# Swapping residues in an antibody against a DUF448 protein

A histidine on a helix of the target, a DUF448 domain-containing protein from Chloroflexota, lay against CDR-H2 of the starting antibody Fv, offering a ring that can both pack and hydrogen bond. All structures and binding effects described here were computed, and none was measured.

Target: MVNQQQTHQKHIPERSCVVCRTKAPKRSLTRLVVIDGELHIDPSGKMKGRGAYLCQNDGCWERAMKTNVLNHALKVTLTDDSRQRLSEAMPSS

Starting Fv: VH: EVQLVQSGAEVKKPGSSVKVSCKASGGSFRNYDYNWVRQAPGQGLEWMGGIILIFDSTNYAQKFQGRVTITADESTSTAYMELSSLRSEDTAVYFCARGGKFPDEGFDIWGQGTMVTVSS VL: QSVLTQPPSASGTPGLRVTISCSGSSSNIGSLSVNWYQHLPGTAPKLLIHSNNKRPSGVPDRFSGSKSGTSASLAISGLQSEDEADYYCAADDYKVGTTVFGGGTKLTVL

Backbone model:
Amino acid sequence: MVNQQQTHQKHIPERSCVVCRTKAPKRSLTRLVVIDGELHIDPSGKMKGRGAYLCQNDGCWERAMKTNVLNHALKVTLTDDSRQRLSEAMPSS
Amino acid sequence: EVQLVQSGAEVKKPGSSVKVSCKASGGSFRNYDYNWVRQAPGQGLEWMGGIILIFDSTNYAQKFQGRVTITADESTSTAYMELSSLRSEDTAVYFCARGGKFPDEGFDIWGQGTMVTVSS
Amino acid sequence: QSVLTQPPSASGTPGLRVTISCSGSSSNIGSLSVNWYQHLPGTAPKLLIHSNNKRPSGVPDRFSGSKSGTSASLAISGLQSEDEADYYCAADDYKVGTTVFGGGTKLTVL
Repeated sequence: MVNQQQTHQKHIPERSCVVCRTKAPKRSLTRLVVIDGELHIDPSGKMKGRGAYLCQNDGCWERAMKTNVLNHALKVTLTDDSRQRLSEAMPSS
Repeated sequence: EVQLVQSGAEVKKPGSSVKVSCKASGGSFRNYDYNWVRQAPGQGLEWMGGIILIFDSTNYAQKFQGRVTITADESTSTAYMELSSLRSEDTAVYFCARGGKFPDEGFDIWGQGTMVTVSS
Repeated sequence: QSVLTQPPSASGTPGLRVTISCSGSSSNIGSLSVNWYQHLPGTAPKLLIHSNNKRPSGVPDRFSGSKSGTSASLAISGLQSEDEADYYCAADDYKVGTTVFGGGTKLTVL
């Protein structure tokens, strides 16, 4: 098995979860992005647009769904389709 | 203990502006949301807008869009609300309020209120 | 007219139970968390209930919240004279994109 020790290149980009405000490496968070007024889950992290980040657990995801925090962070009024898409993508704990 | 202390009462003429301050003490300033809620005489509570500092995001009630500006100064842990083009119906007590640790926890800390009287 | 509708007044007898209703829509109460505030005139509002039915530290357990469909309710059991106050429901509304308050209910304890 090849040695998998991480090689640091000075620093790793961090983002804050919109719910718990905890900083974490952005690859450990789920990126959400709005494209043409619709919310998308961005697994690559490379989709163009303003992004918001959530912890990969159902607790933060559920809390985000119960307020306007995503509307504020994404600077958009989320559609019913976008809210449904978010609900269907919620991680399992 | 976290407290929000607001600036003092103001008497303003119609057409002018008012800027109310809200200084937070104790705990982190940047990691919370700050909201402004007013109560006109004989009326209920009315949300005006809020700011989420870590996302550099402001949001305003449609009624106040274009007249209200909410800002914050992290170096002094102070949020501000400025209301322009004042009218007599803007006479009210203006409260600042902090969102809870999580966004679904309501406004858990409130300032003492600032009376703004608009009269000719 | 408030987006969330509350009765303008309510009354209750000391030691008994009173409820205060709050009616909204699918874009607010039906989908998003409801909060309740107690407001004694001349003071700052106080958070009583958040997340539909959770009490912050220091709020007595005689205050409870619930919701069903697009309506929410605040219940106060063992009513005391100091419970005489104005009570407001609040929620976000995802179609308007703002926080909205009910019109408030003035509770009288007789």

Numbering is sequential along each chain. Antibody residues carry VH or VL, and unprefixed residues belong to the target.

That histidine was H72. Nearby, CDR-H1 met R21, CDR-H3 covered V19, C20 and R63, and the VL loops reached from K66 to R83. Each candidate was compared with the parent sequence, the best design up to that point.

## VH D33E / VL G97D

This candidate scored far below the parent sequence. VH D33 in CDR-H1 had formed a salt bridge with R21, but the longer glutamate found no steady partner. In CDR-L3, VL D97 gained a hydrogen bond to N68 and packed against N71. The pose shifted, however, and contacts with V19, T67 and the H72 backbone were lost.

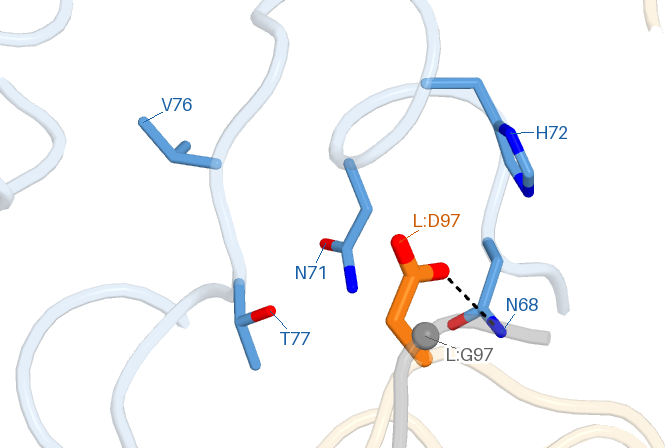
VL G97D near N68, N71 and H72, with the old side chain gray, the new one orange and target residues blue. Only one of the repeated predictions is pictured each time, with dashes for its possible hydrogen bonds; the text goes by what most predictions agree on, which may be fewer bonds.

## VH D33I / VL D92T

Computed binding went down sharply. Isoleucine could not preserve the R21 salt bridge, and threonine replaced a CDR-L3 aspartate that had touched T67 and bonded to the N68 backbone. No reliable pose emerged, so the new contacts were unknown.

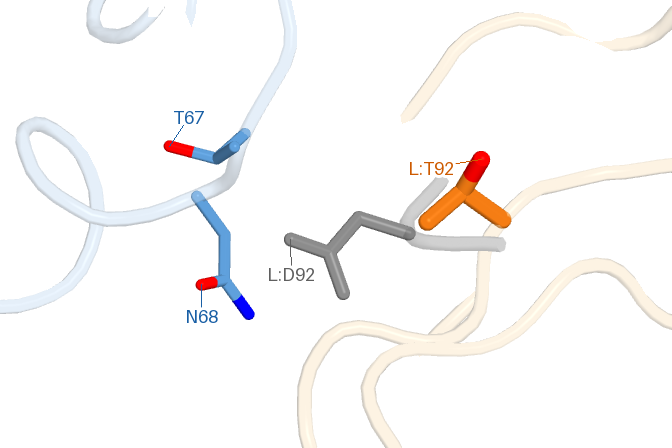
VL D92T beside T67 and N68.

## VH D33W/F102V

The pair ranked far lower. Tryptophan gave up the R21 salt bridge and only grazed H72. In CDR-H3, VH F102 had rested on V19, C20 and R63, whereas the smaller valine reached only R63. Either loss could have contributed.

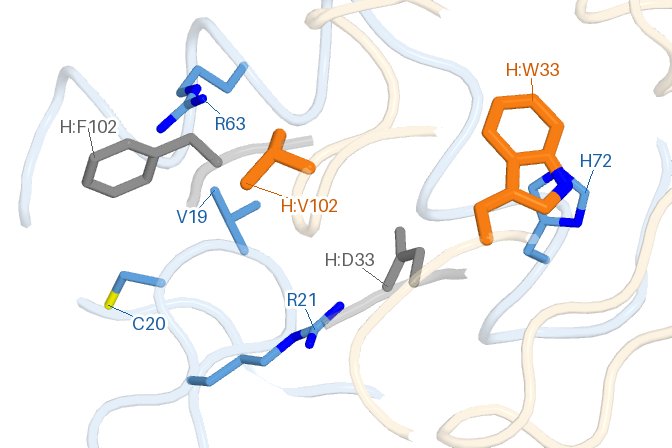
VH D33W/F102V with V19, C20, R21, R63 and H72.

## VH D33W/F102W

These swaps were predicted to be harmful. The antibody adopted a different pose, with VH W33 brushing N68 and VH W102 against R83, away from the patch around V19. The original arrangement may have lacked room for both bulky rings.

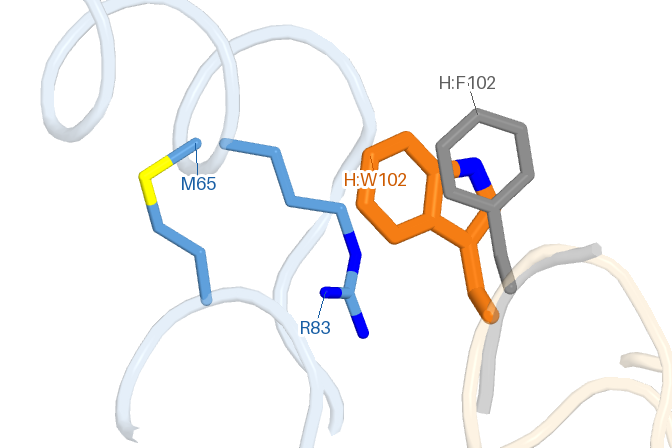
VH F102W near M65 and R83, with the old binder overlaid on the new pose.

## VL S33D/T98N

This candidate ranked about level with the parent sequence and was not kept. VL D33 in CDR-L1 retained the backbone hydrogen bond with K66, and VL N98 in CDR-L3 retained the one to N68. Both bonds used the antibody's main chain, which may explain the tolerance. Added contacts with K66 and H72 brought no evident benefit.

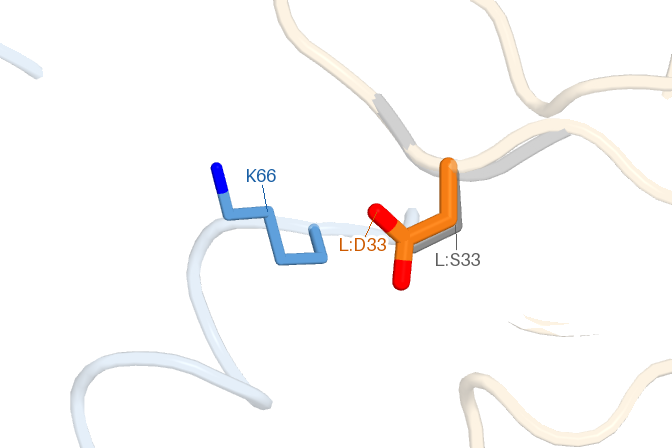
VL S33D beside K66.

## VL D92E/G97N

Computed binding went up, and both CDR-L3 swaps entered the parent sequence. VL E92 kept its hold on N68 but left T67. Where glycine had hardly reached the target, VL N97 packed against N71 and hydrogen bonded to it, as suits a pair of amides.

VH F55 also settled against V69, H72 and A73. These gains apparently outweighed the loss of the salt bridge from VL K95 to D80 and of hydrogen bonds from VH S57 and VL T98. Neither swap was tested alone.

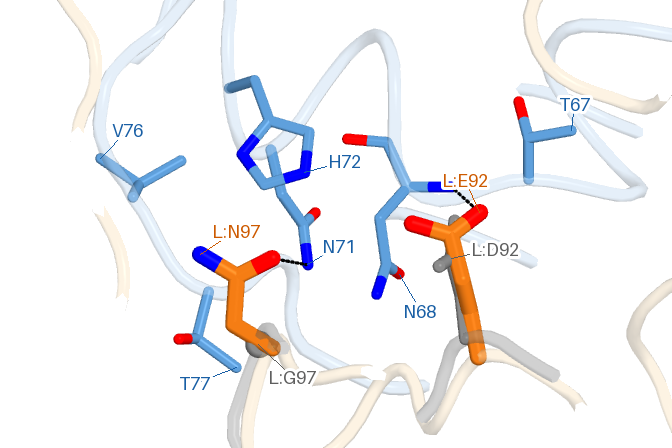
VL D92E/G97N among T67, N68, N71 and H72.

## VH D104R / VL D93L

This combination was expected to reduce affinity greatly. VH D104 in CDR-H3 had formed a salt bridge with R63, so arginine probably brought like charges together. VL D93 had bonded to N68 through its backbone. Without a dependable pose, the leucine's share of the damage was unclear.

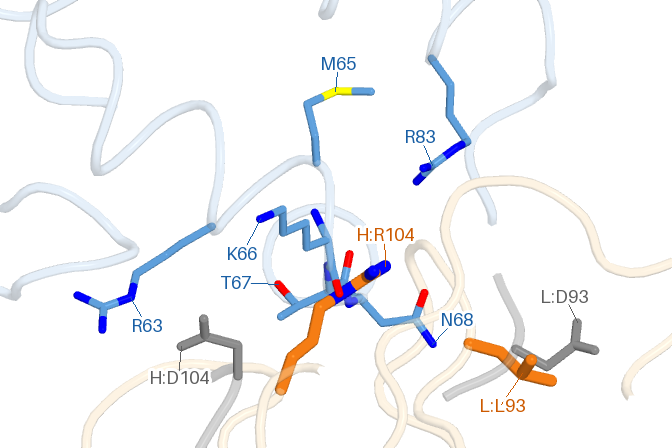
VH D104R / VL D93L overlaid on the earlier pose, near R63, K66 and N68.

## VH F102S / VL Y94E

The candidate scored far below the parent sequence, and its placement was uncertain. Serine removed the ring that had covered V19 and C20. VL Y94 in CDR-L3 had hydrogen bonded to D80 and leaned on R83, and a glutamate there may have been repelled by D80.

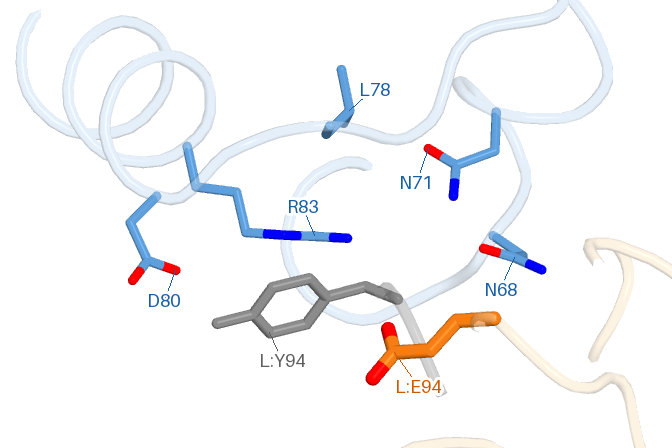
VL Y94E with N71, D80 and R83.

## VH I54Q/D56W

These CDR-H2 swaps were predicted to be harmless, but offered no gain and were dropped. Glutamine still packed against R21 and added hydrogen bonds to it and the V18 backbone. Tryptophan lost the backbone bond to K75, while VL K95 regained its bridge to D80. Gains and losses may have canceled.

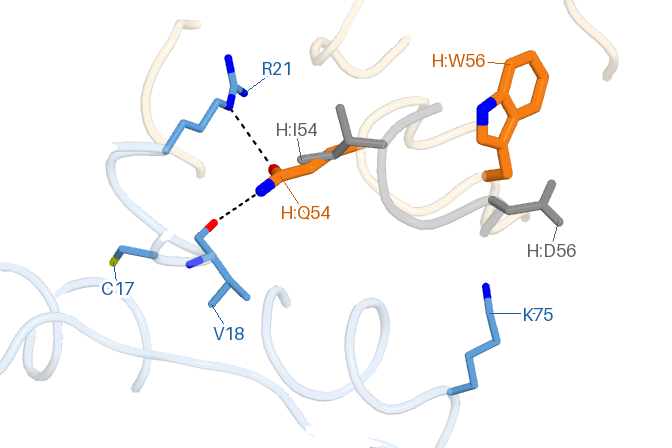
VH I54Q/D56W near V18, R21 and K75.

## VH F102S / VL S31E

Computed binding fell steeply. VL E31 in CDR-L1 turned a marginal contact into a salt bridge with R83, but VH S102 left V19 and C20 and scarcely reached R63. The new charge pair apparently could not repay the lost hydrophobic packing.

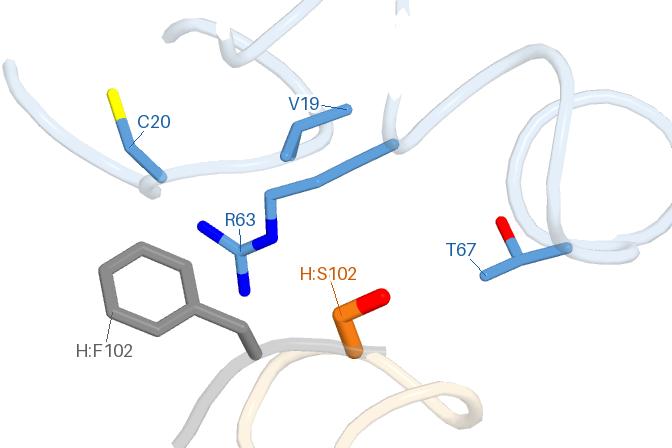
VH F102S with V19, C20, R63 and T67.

## VH F55L/P103I

This pair ranked much lower and yielded no trustworthy pose. VH F55 in CDR-H2 had nestled among V18, V69, H72 and A73, and VH P103 in CDR-H3 against V19, T67 and V69. Both replacements were hydrophobic, suggesting that ring shape or proline's rigidity also mattered.

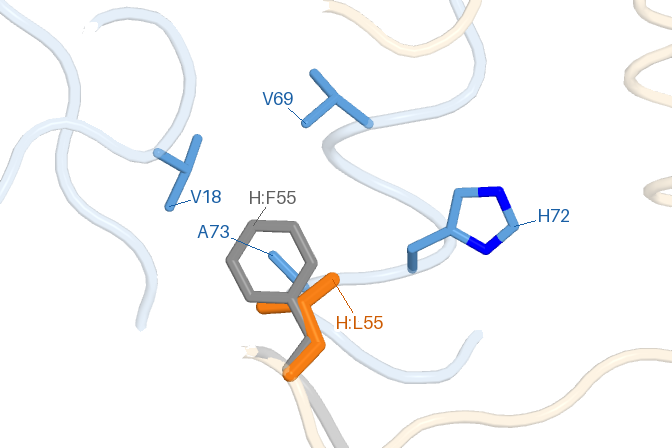
VH F55L overlaid on the earlier pose, beside V18, V69, H72 and A73.

## VH I52Y/S57D

The candidate scored above the parent sequence, and both CDR-H2 swaps were carried forward. Tyrosine packed against H72 as isoleucine had. Serine had by now only skimmed H72, whereas aspartate hydrogen bonded to it and packed against both H72 and K75. An acid plausibly suited this histidine and lysine, though the credit belonged to the pair. Elsewhere, VL K95 recovered its bridge to D80, and VH N59 stopped packing against H72.

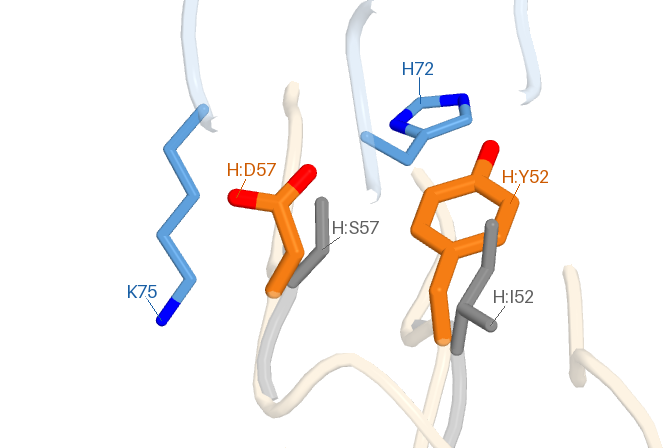
VH I52Y/S57D beside H72 and K75.

## VH Y52W/I54M

Computed binding held about steady, and the parent sequence stayed. Tryptophan took over the packing against H72, methionine did so at R21, and VH N59 packed against H72 again. Both positions seemed to accept substitutes of similar character.

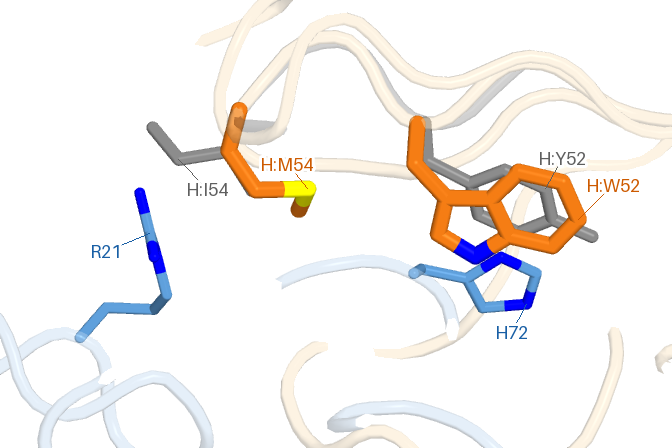
VH Y52W/I54M with R21 and H72.

## VH Y52L / VL E92Y

Together these were predicted to be very harmful, leaving no reliable pose. Leucine removed the ring beside H72, and tyrosine replaced the acid bonded to the N68 backbone. Since isoleucine had once served at VH 52, crowding at VL 92 was a plausible but unproven cause.

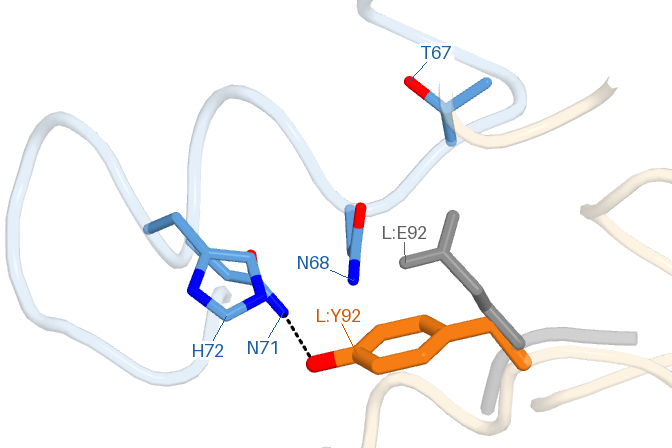
VL E92Y near T67, N68, N71 and H72.

## VL L32G/Y94L

This candidate ranked lower. Glycine in CDR-L1 surrendered the packing against K66 and T67, and neighboring VL S33 lost its backbone bond with K66, perhaps because the loop loosened. VL L94 lay against K66, T67, N68 and R83, but lacked the hydrogen bonds to N71 and D80. VH P103 also left V19.

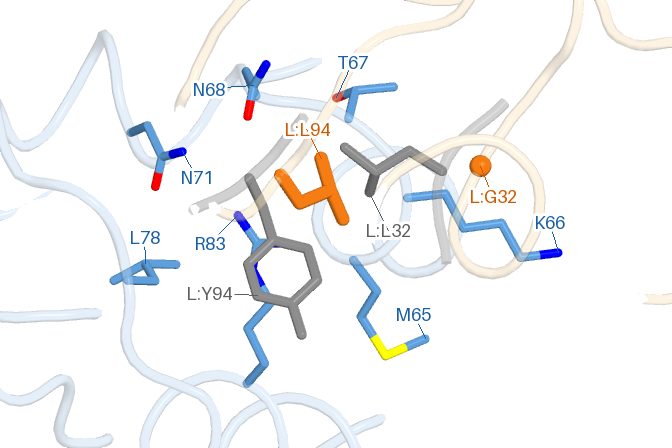
VL L32G/Y94L among K66, T67, N68, N71 and R83.

## VH I52Y/S57D with VL D92E/G97N

The best design carried these four swaps and ranked far higher than the start, with a confidently modeled interface.

Final Fv: VH: EVQLVQSGAEVKKPGSSVKVSCKASGGSFRNYDYNWVRQAPGQGLEWMGGIYLIFDDTNYAQKFQGRVTITADESTSTAYMELSSLRSEDTAVYFCARGGKFPDEGFDIWGQGTMVTVSS VL: QSVLTQPPSASGTPGLRVTISCSGSSSNIGSLSVNWYQHLPGTAPKLLIHSNNKRPSGVPDRFSGSKSGTSASLAISGLQSEDEADYYCAAEDYKVNTTVFGGGTKLTVL

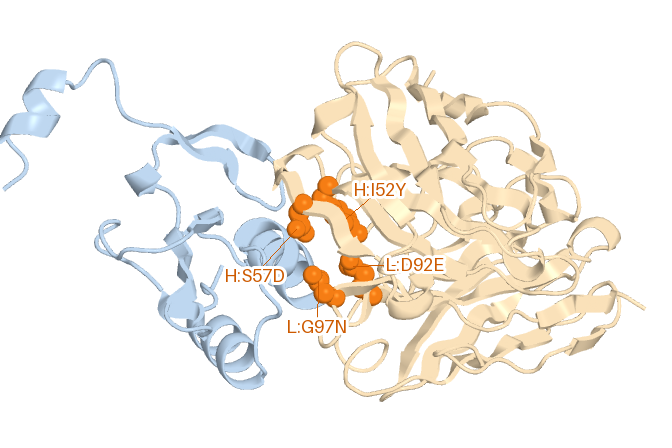
The final complex, with the target pale blue, the binder pale orange and side chains that differ from the start as orange spheres.

## What this target wants from a binder

The predictions favored rings against the target's hydrophobic surface: VH F55 over V18, V69 and A73, and VH F102 and VH P103 around V19. Beside H72, they favored an aromatic residue at VH 52 together with aspartate at VH 57. VH 54, next to R21, was more permissive.

Among polar contacts, they favored VL E92 and VL N97 facing N68 and N71, an acid at VH 104 for R63 and K66, and VL Y94 and VL K95 for D80. VL L32 supplied packing against K66 and T67.

Because swaps always came in pairs, the cautions are inferences. Every candidate that replaced VH D33 or VH F102 ranked lower, although the former's bridge to R21 was not among the final contacts. The predictions argued for keeping both, and against removing the other central rings, reversing the charge at VH 104, putting a bulky ring at VL 92, or trading established packing for a new salt bridge.